# Designing a nanobody against HypA

The target is the hydrogenase maturation nickel metallochaperone HypA from Erythrobacteraceae.

Target sequence (possibly one domain of the protein): MHETGIVRGLVRHLDALAQDAGAIAIDRVHVSLGALSQFSPAHFREHFEEEIEGTIAQGAQLEIEEASDPADPDALHVVIRSVDLDIPDDAS

Starting nanobody, numbered sequentially rather than by an antibody scheme: QVQLVETGGGLVQAGGSLRLSCATSGFSLKKYIAGWYRQAPGKERELVASINVVGNAYYADSVKGRFTISRDNAKNTISLEMNSLKPDDTAVYYCNIRKAGNRDDSNWGQGTQVTVSS

All structures and changes in binding described here are predictions, not measurements.

## Round 1

The nanobody's tyrosine 32 to arginine (CDR1) and valine 53 to lysine (CDR2) together make predicted affinity fall sharply. Tyr32 has no lasting contact with the target, and Val53 only grazes the target's Thr55 and Gln58. The variant cannot be placed reliably on HypA, so neither new positive charge can be singled out. The starting design remains the template.

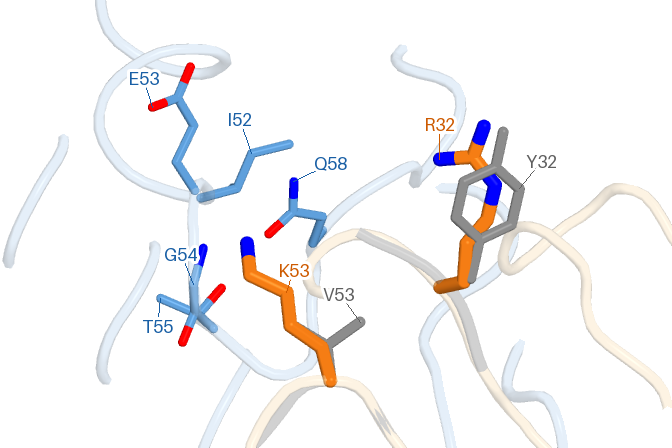
Tyrosine 32 to arginine and valine 53 to lysine, overlaid on the earlier pose near the target's Thr55 and Gln58, with old side chains gray, new ones orange and target residues blue. Throughout, dashed lines are the polar contacts of just the one model drawn; the text counts only contacts that most of the models share.

## Round 2

With tyrosine 58 to phenylalanine in CDR2, predicted affinity rises. The tyrosine rests against the target's Pro88, while the phenylalanine also reaches Ala23 and Ile24. Removing the hydroxyl probably lets the ring settle into this nonpolar patch. The variant becomes the template.

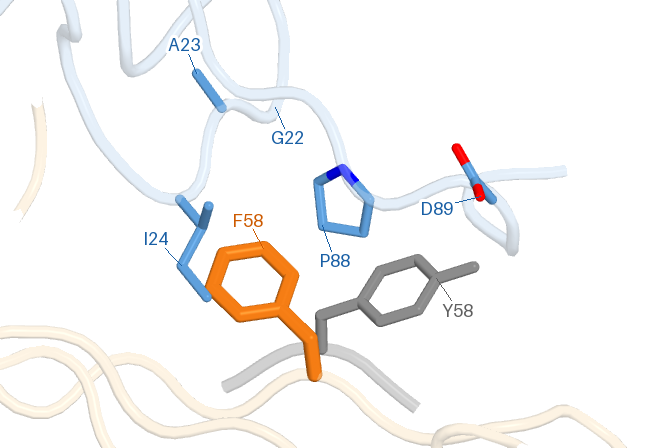
Tyrosine 58 to phenylalanine, beside the target's Ala23, Ile24 and Pro88.

## Round 3

Changing phenylalanine 58 to arginine brings a steep fall in predicted affinity. Arginine keeps the contact with the target's Pro88, lies against Gly22 and hydrogen-bonds to its backbone, but leaves Ala23 and Ile24. The nanobody's Val53 also parts from the target's Gln58. A hydrogen bond seems a poor trade for nonpolar packing here, and the template keeps Phe58.

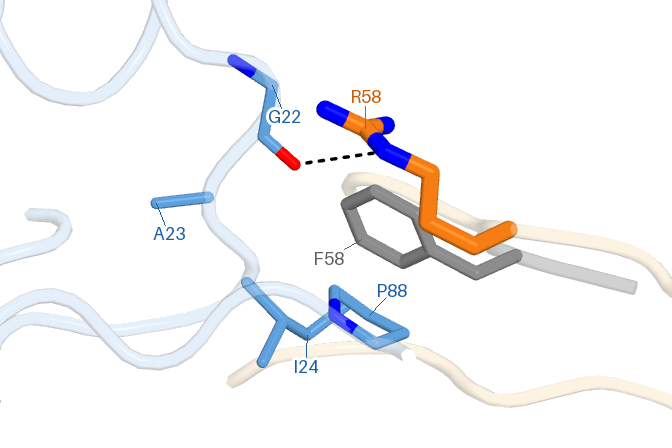
Phenylalanine 58 to arginine, with the target's Gly22, Ala23, Ile24 and Pro88.

## Round 4

Phenylalanine 58 to methionine is paired with asparagine 102 to glycine in CDR3, and predicted affinity falls. Methionine covers the ring's patch on the target plus Gly22, and the glycine makes a backbone hydrogen bond to the target's Asp27, where asparagine had no stable contact. However, the nanobody's Ile33, Val53 and Arg103 lose the target's Ile24, Gln58 and Asp27, respectively. These losses may outweigh the gains, though the two changes cannot be separated. Neither is kept.

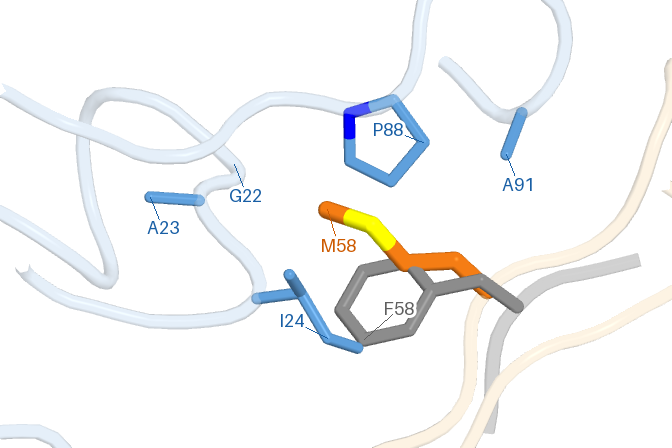
Phenylalanine 58 to methionine, near the target's Gly22, Ala23, Ile24 and Pro88.

## Round 5

Predicted affinity falls sharply on changing isoleucine 33 to tyrosine in CDR1. The isoleucine sits against the target's Ile24, whereas the tyrosine variant has no dependable binding pose. The larger ring may not fit beside this strand. The template stands.

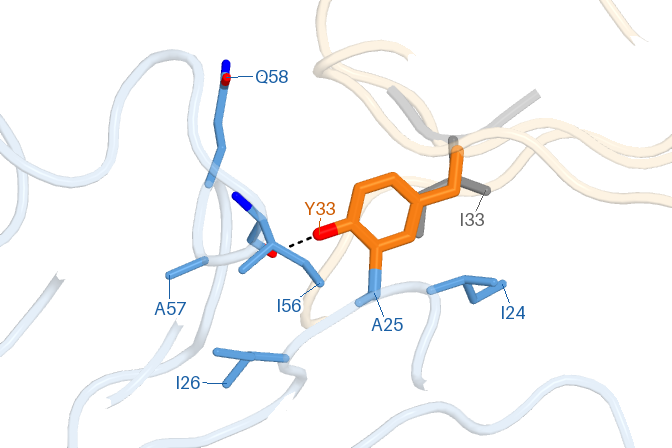
Isoleucine 33 to tyrosine, by the target's Ile24, Ala25 and Ile26.

## Round 6

Alanine 100 to methionine in CDR3 causes a large fall in predicted affinity. Alanine nestles against the target's Gly59, while methionine reaches to Ala25, Ile56 and Gln58 instead. The nanobody's Phe58 picks up the target's Gly22, but its Gly101 loses a backbone hydrogen bond to the target's Gln61. The longer side chain probably pushes CDR3 out of position, and Ala100 stays.

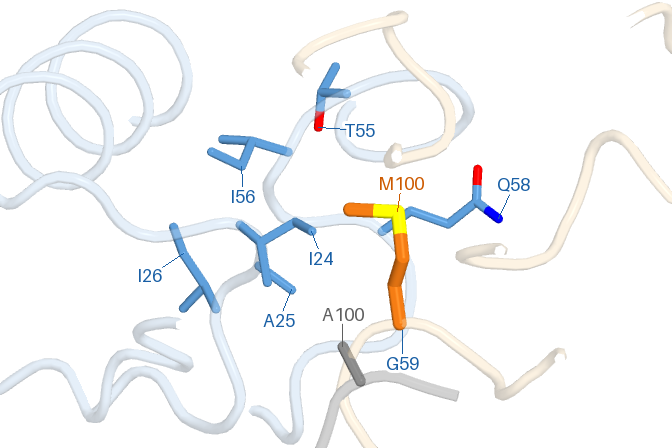
Alanine 100 to methionine, among the target's Ala25, Ile56, Gln58 and Gly59.

## Round 7

After arginine 98 to tyrosine in CDR3, predicted affinity falls. The salt bridge to the target's Asp86 gives way to a neutral hydrogen bond and some packing. The nanobody's Gly101 also loses its bond to the target's Gln61, and Arg103 its salt bridge to the target's Asp27. A positive charge appears to suit this acidic spot better, so the template retains Arg98.

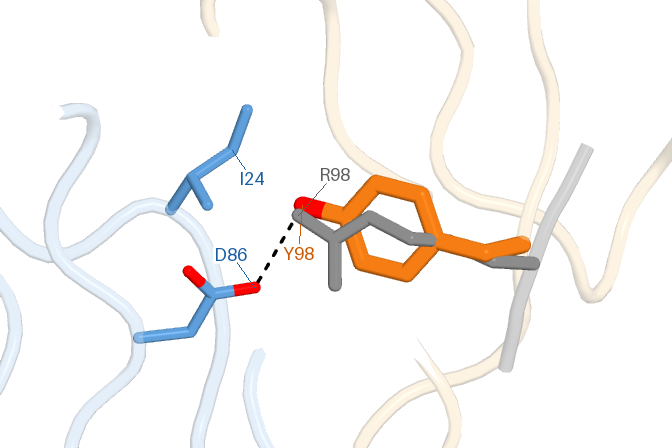
Arginine 98 to tyrosine, with the target's Asp86 and Ile24.

## Round 8

Serine 50 to isoleucine in CDR2 makes predicted affinity rise. Serine only brushes the target's Ile24, but isoleucine packs against it. Burying more of that hydrophobic side chain seems to outweigh the loss of the salt bridge between the nanobody's Arg103 and the target's Asp27. Ile50 joins the template.

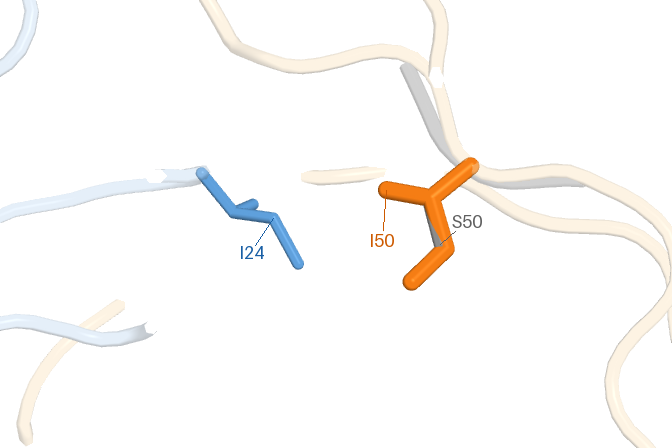
Serine 50 to isoleucine, next to the target's Ile24.

## Round 9

Two CDR3 changes, lysine 99 to glutamate and asparagine 102 to glycine, give a rise in predicted affinity. Position 99 has no lasting target contact either way, and position 102 swaps a glancing touch on the target's Gln61 for one on Asp27. The nanobody's Arg103 gains a hydrogen bond to the backbone of the target's Gly59. The loop may adopt a better shape, but neither change can take the credit alone. Both enter the template.

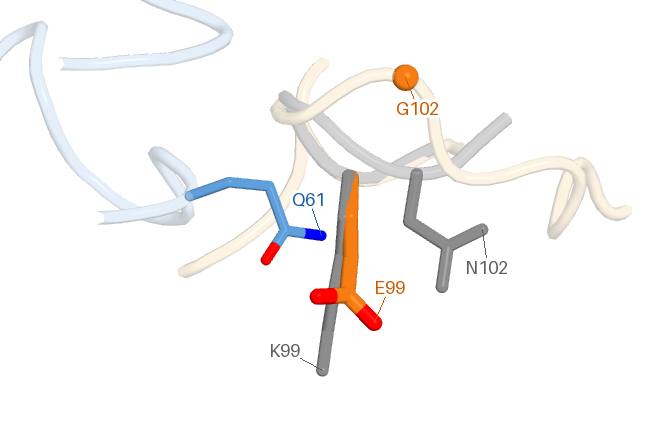
Lysine 99 to glutamate and asparagine 102 to glycine, with the target's Gln61.

## Round 10

Predicted affinity falls with arginine 103 to glutamate in CDR3. The hydrogen bond to the backbone of the target's Gly59 disappears, and nothing stable replaces it. Glutamate cannot donate that bond, and the target's Asp27 and Asp86 may repel it. The change is dropped.

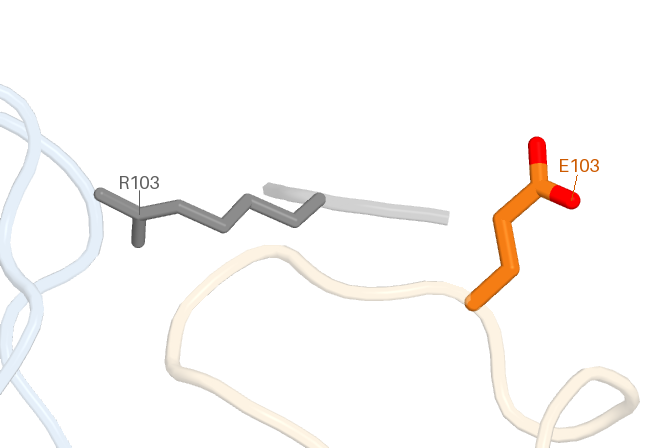
Arginine 103 to glutamate, with the old nanobody overlaid on the new pose and no target residue near enough to draw.

## Round 11

Phenylalanine 58 to tyrosine and glycine 102 to asparagine restore two starting residues, and predicted affinity falls steeply. Tyrosine hydrogen-bonds to the backbone of the target's Ala23 but no longer packs against it or Gly22, while asparagine grazes the target's Gln61 instead of Asp27. The nanobody's Arg103 trades its bond to the target's Gly59 for salt bridges to Asp27 and Asp86, and its Asn56 loses a hydrogen bond to the target's Gln19.

The salt bridges apparently do not cover the losses, which could stem from either change. The template is unaltered.

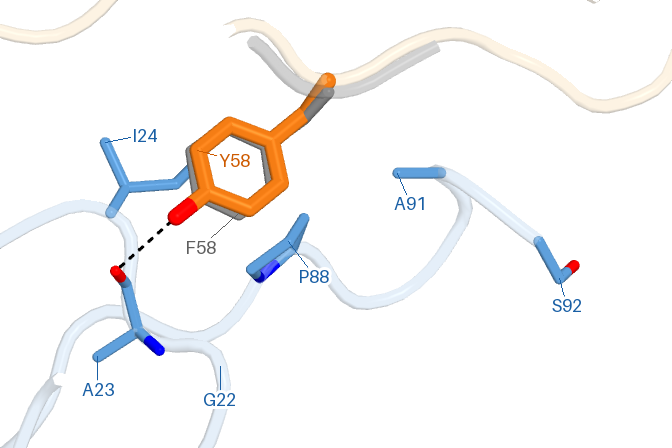
Phenylalanine 58 to tyrosine, against the target's Gly22, Ala23, Ile24 and Pro88.

## Round 12

Lysine 31 to tyrosine in CDR1 leaves predicted affinity about level. Both side chains lie against the target's Gln58, and tyrosine adds packing and a hydrogen bond with Glu53. The contacts do not explain why this brings no gain. The template keeps Lys31.

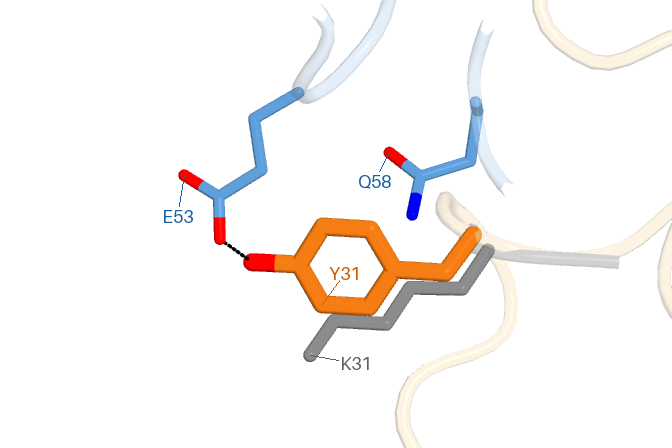
Lysine 31 to tyrosine, beside the target's Glu53 and Gln58.

## Round 13

When phenylalanine 58 to tyrosine comes with glycine 101 to arginine in CDR3, predicted affinity falls sharply. Tyrosine again exchanges packing on the target's Ala23 for a hydrogen bond to its backbone. Arginine preserves the glycine's backbone bond to the target's Asp27 and leans on that residue without forming a salt bridge. Round 2 suggests that tyrosine carries some of the cost, but the arginine's share is unknown. Neither change is carried forward.

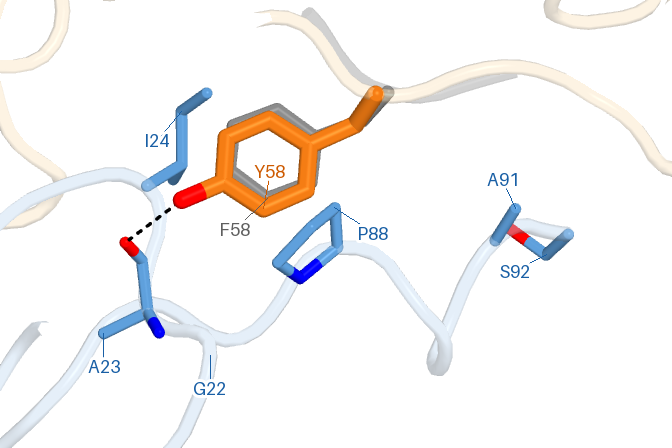
Phenylalanine 58 to tyrosine, shown with the target's Gly22, Ala23, Ile24 and Pro88.

## Round 14

Glycine 101 to leucine produces a large fall in predicted affinity. The backbone hydrogen bond to the target's Asp27 is replaced by a nonpolar side chain pressed against that acidic residue, and the nanobody's Ala100 leaves the target's Gly59. The loop probably needs glycine's small size or backbone freedom to sit here. Gly101 remains in the template.

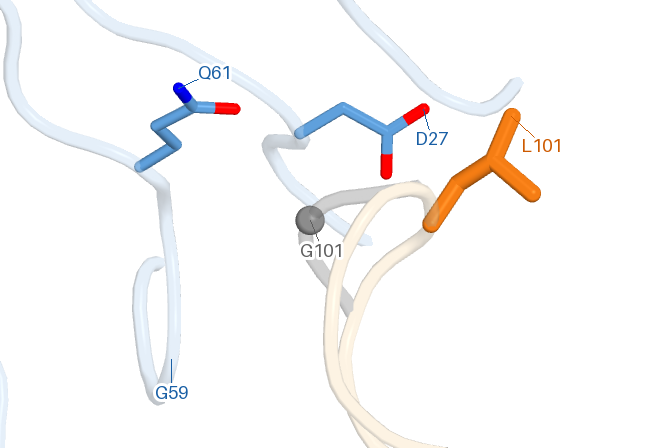
Glycine 101 to leucine, near the target's Asp27, Gly59 and Gln61.

## Round 15

With asparagine 56 to tyrosine in CDR2, predicted affinity falls. Asparagine hydrogen-bonds to Gln19 on a helix of the target, whereas tyrosine only rests against it. A compact polar partner seems to suit that amide better than a ring, and the template keeps Asn56.

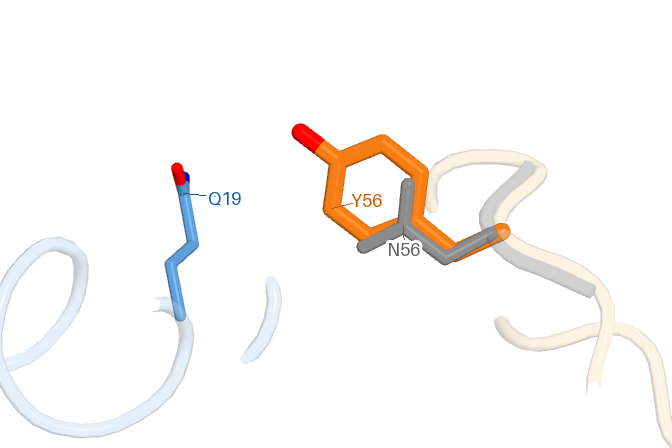
Asparagine 56 to tyrosine, next to the target's Gln19.

## Round 16

Changing glycine 102 to alanine makes predicted affinity fall. The light touch on the target's Asp27 goes, as does the bond from the nanobody's Arg103 to the backbone of the target's Gly59. That bond is also absent with asparagine at 102, so glycine may allow a loop shape that positions Arg103. The template is unchanged.

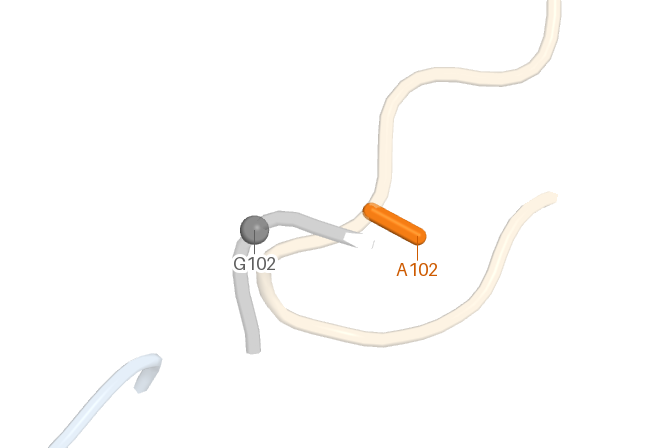
Glycine 102 to alanine, with no target residue close enough to show.

## Round 17

Isoleucine 33 to methionine leads to a steep fall in predicted affinity. Methionine still meets the target's Ile24 and extends to Ala25, but the nanobody's Val53 loses the target's Gly54, and Asn56 its bond to the target's Gln19. As with tyrosine, a longer side chain may fit poorly here, in this case shifting CDR2. Ile33 stays.

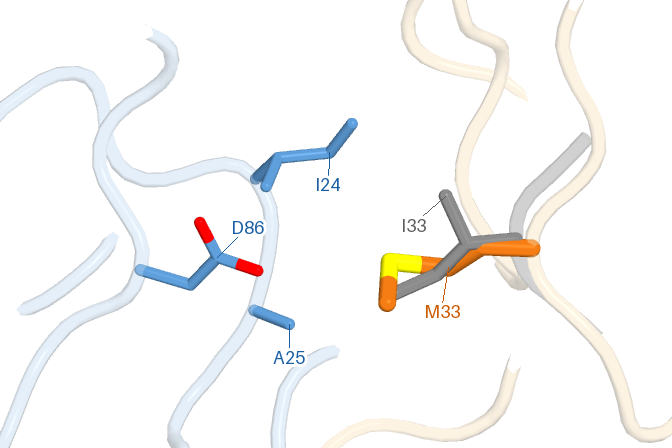
Isoleucine 33 to methionine, by the target's Ile24, Ala25 and Asp86.

## The resulting design

The best design is the template from round 9, which differs from the start by Ile50, Phe58, Glu99 and Gly102. Its predicted affinity is far higher than the starting nanobody's, and its interface is modelled with confidence.

Final sequence: QVQLVETGGGLVQAGGSLRLSCATSGFSLKKYIAGWYRQAPGKERELVAIINVVGNAFYADSVKGRFTISRDNAKNTISLEMNSLKPDDTAVYYCNIREAGGRDDSNWGQGTQVTVSS

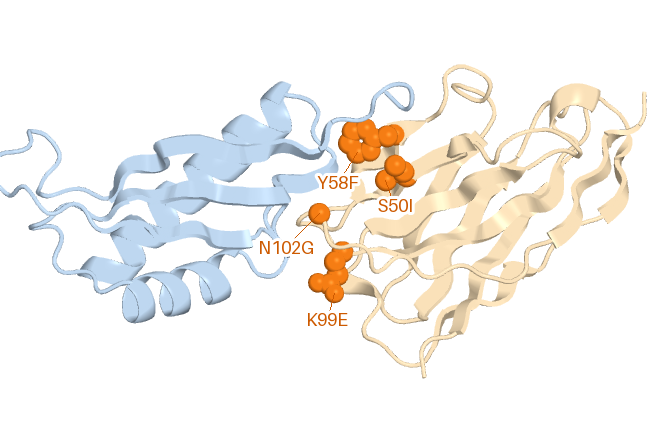
The whole final complex, with the target pale blue, the nanobody pale orange and side chains that differ from the start as orange spheres.

## What HypA wants from a binder

The predictions favor close nonpolar packing around the target's Ile24. The nanobody supplies it with isoleucines at 33 and 50 and with Phe58, which also covers the target's Gly22, Ala23 and Pro88. Its Asn52 hydrogen-bonds to the Ile24 backbone, and Val53 and Val54 lie along the target loop around Thr55, though none of these three is tested alone.

Polar contacts are favored around that core, with the nanobody's Asn56 bonding to the target's Gln19, Arg98 pairing with Asp86, and Arg103 reaching the Gly59 backbone. Between the arginines, CDR3 does best with small residues: Ala100 against the target's Gly59, Gly101 bonding to Asp27, and Gly102 probably shaping the loop. Glu99 has no separately demonstrated benefit, and position 31 accepts lysine or tyrosine.

The predictions argue against longer side chains at the nanobody's position 33, added bulk at 100 to 102, a hydroxyl or positive charge at 58, tyrosine at 56 or 98, and a negative charge at 103. New contacts at one position tend not to pay when they displace established ones elsewhere.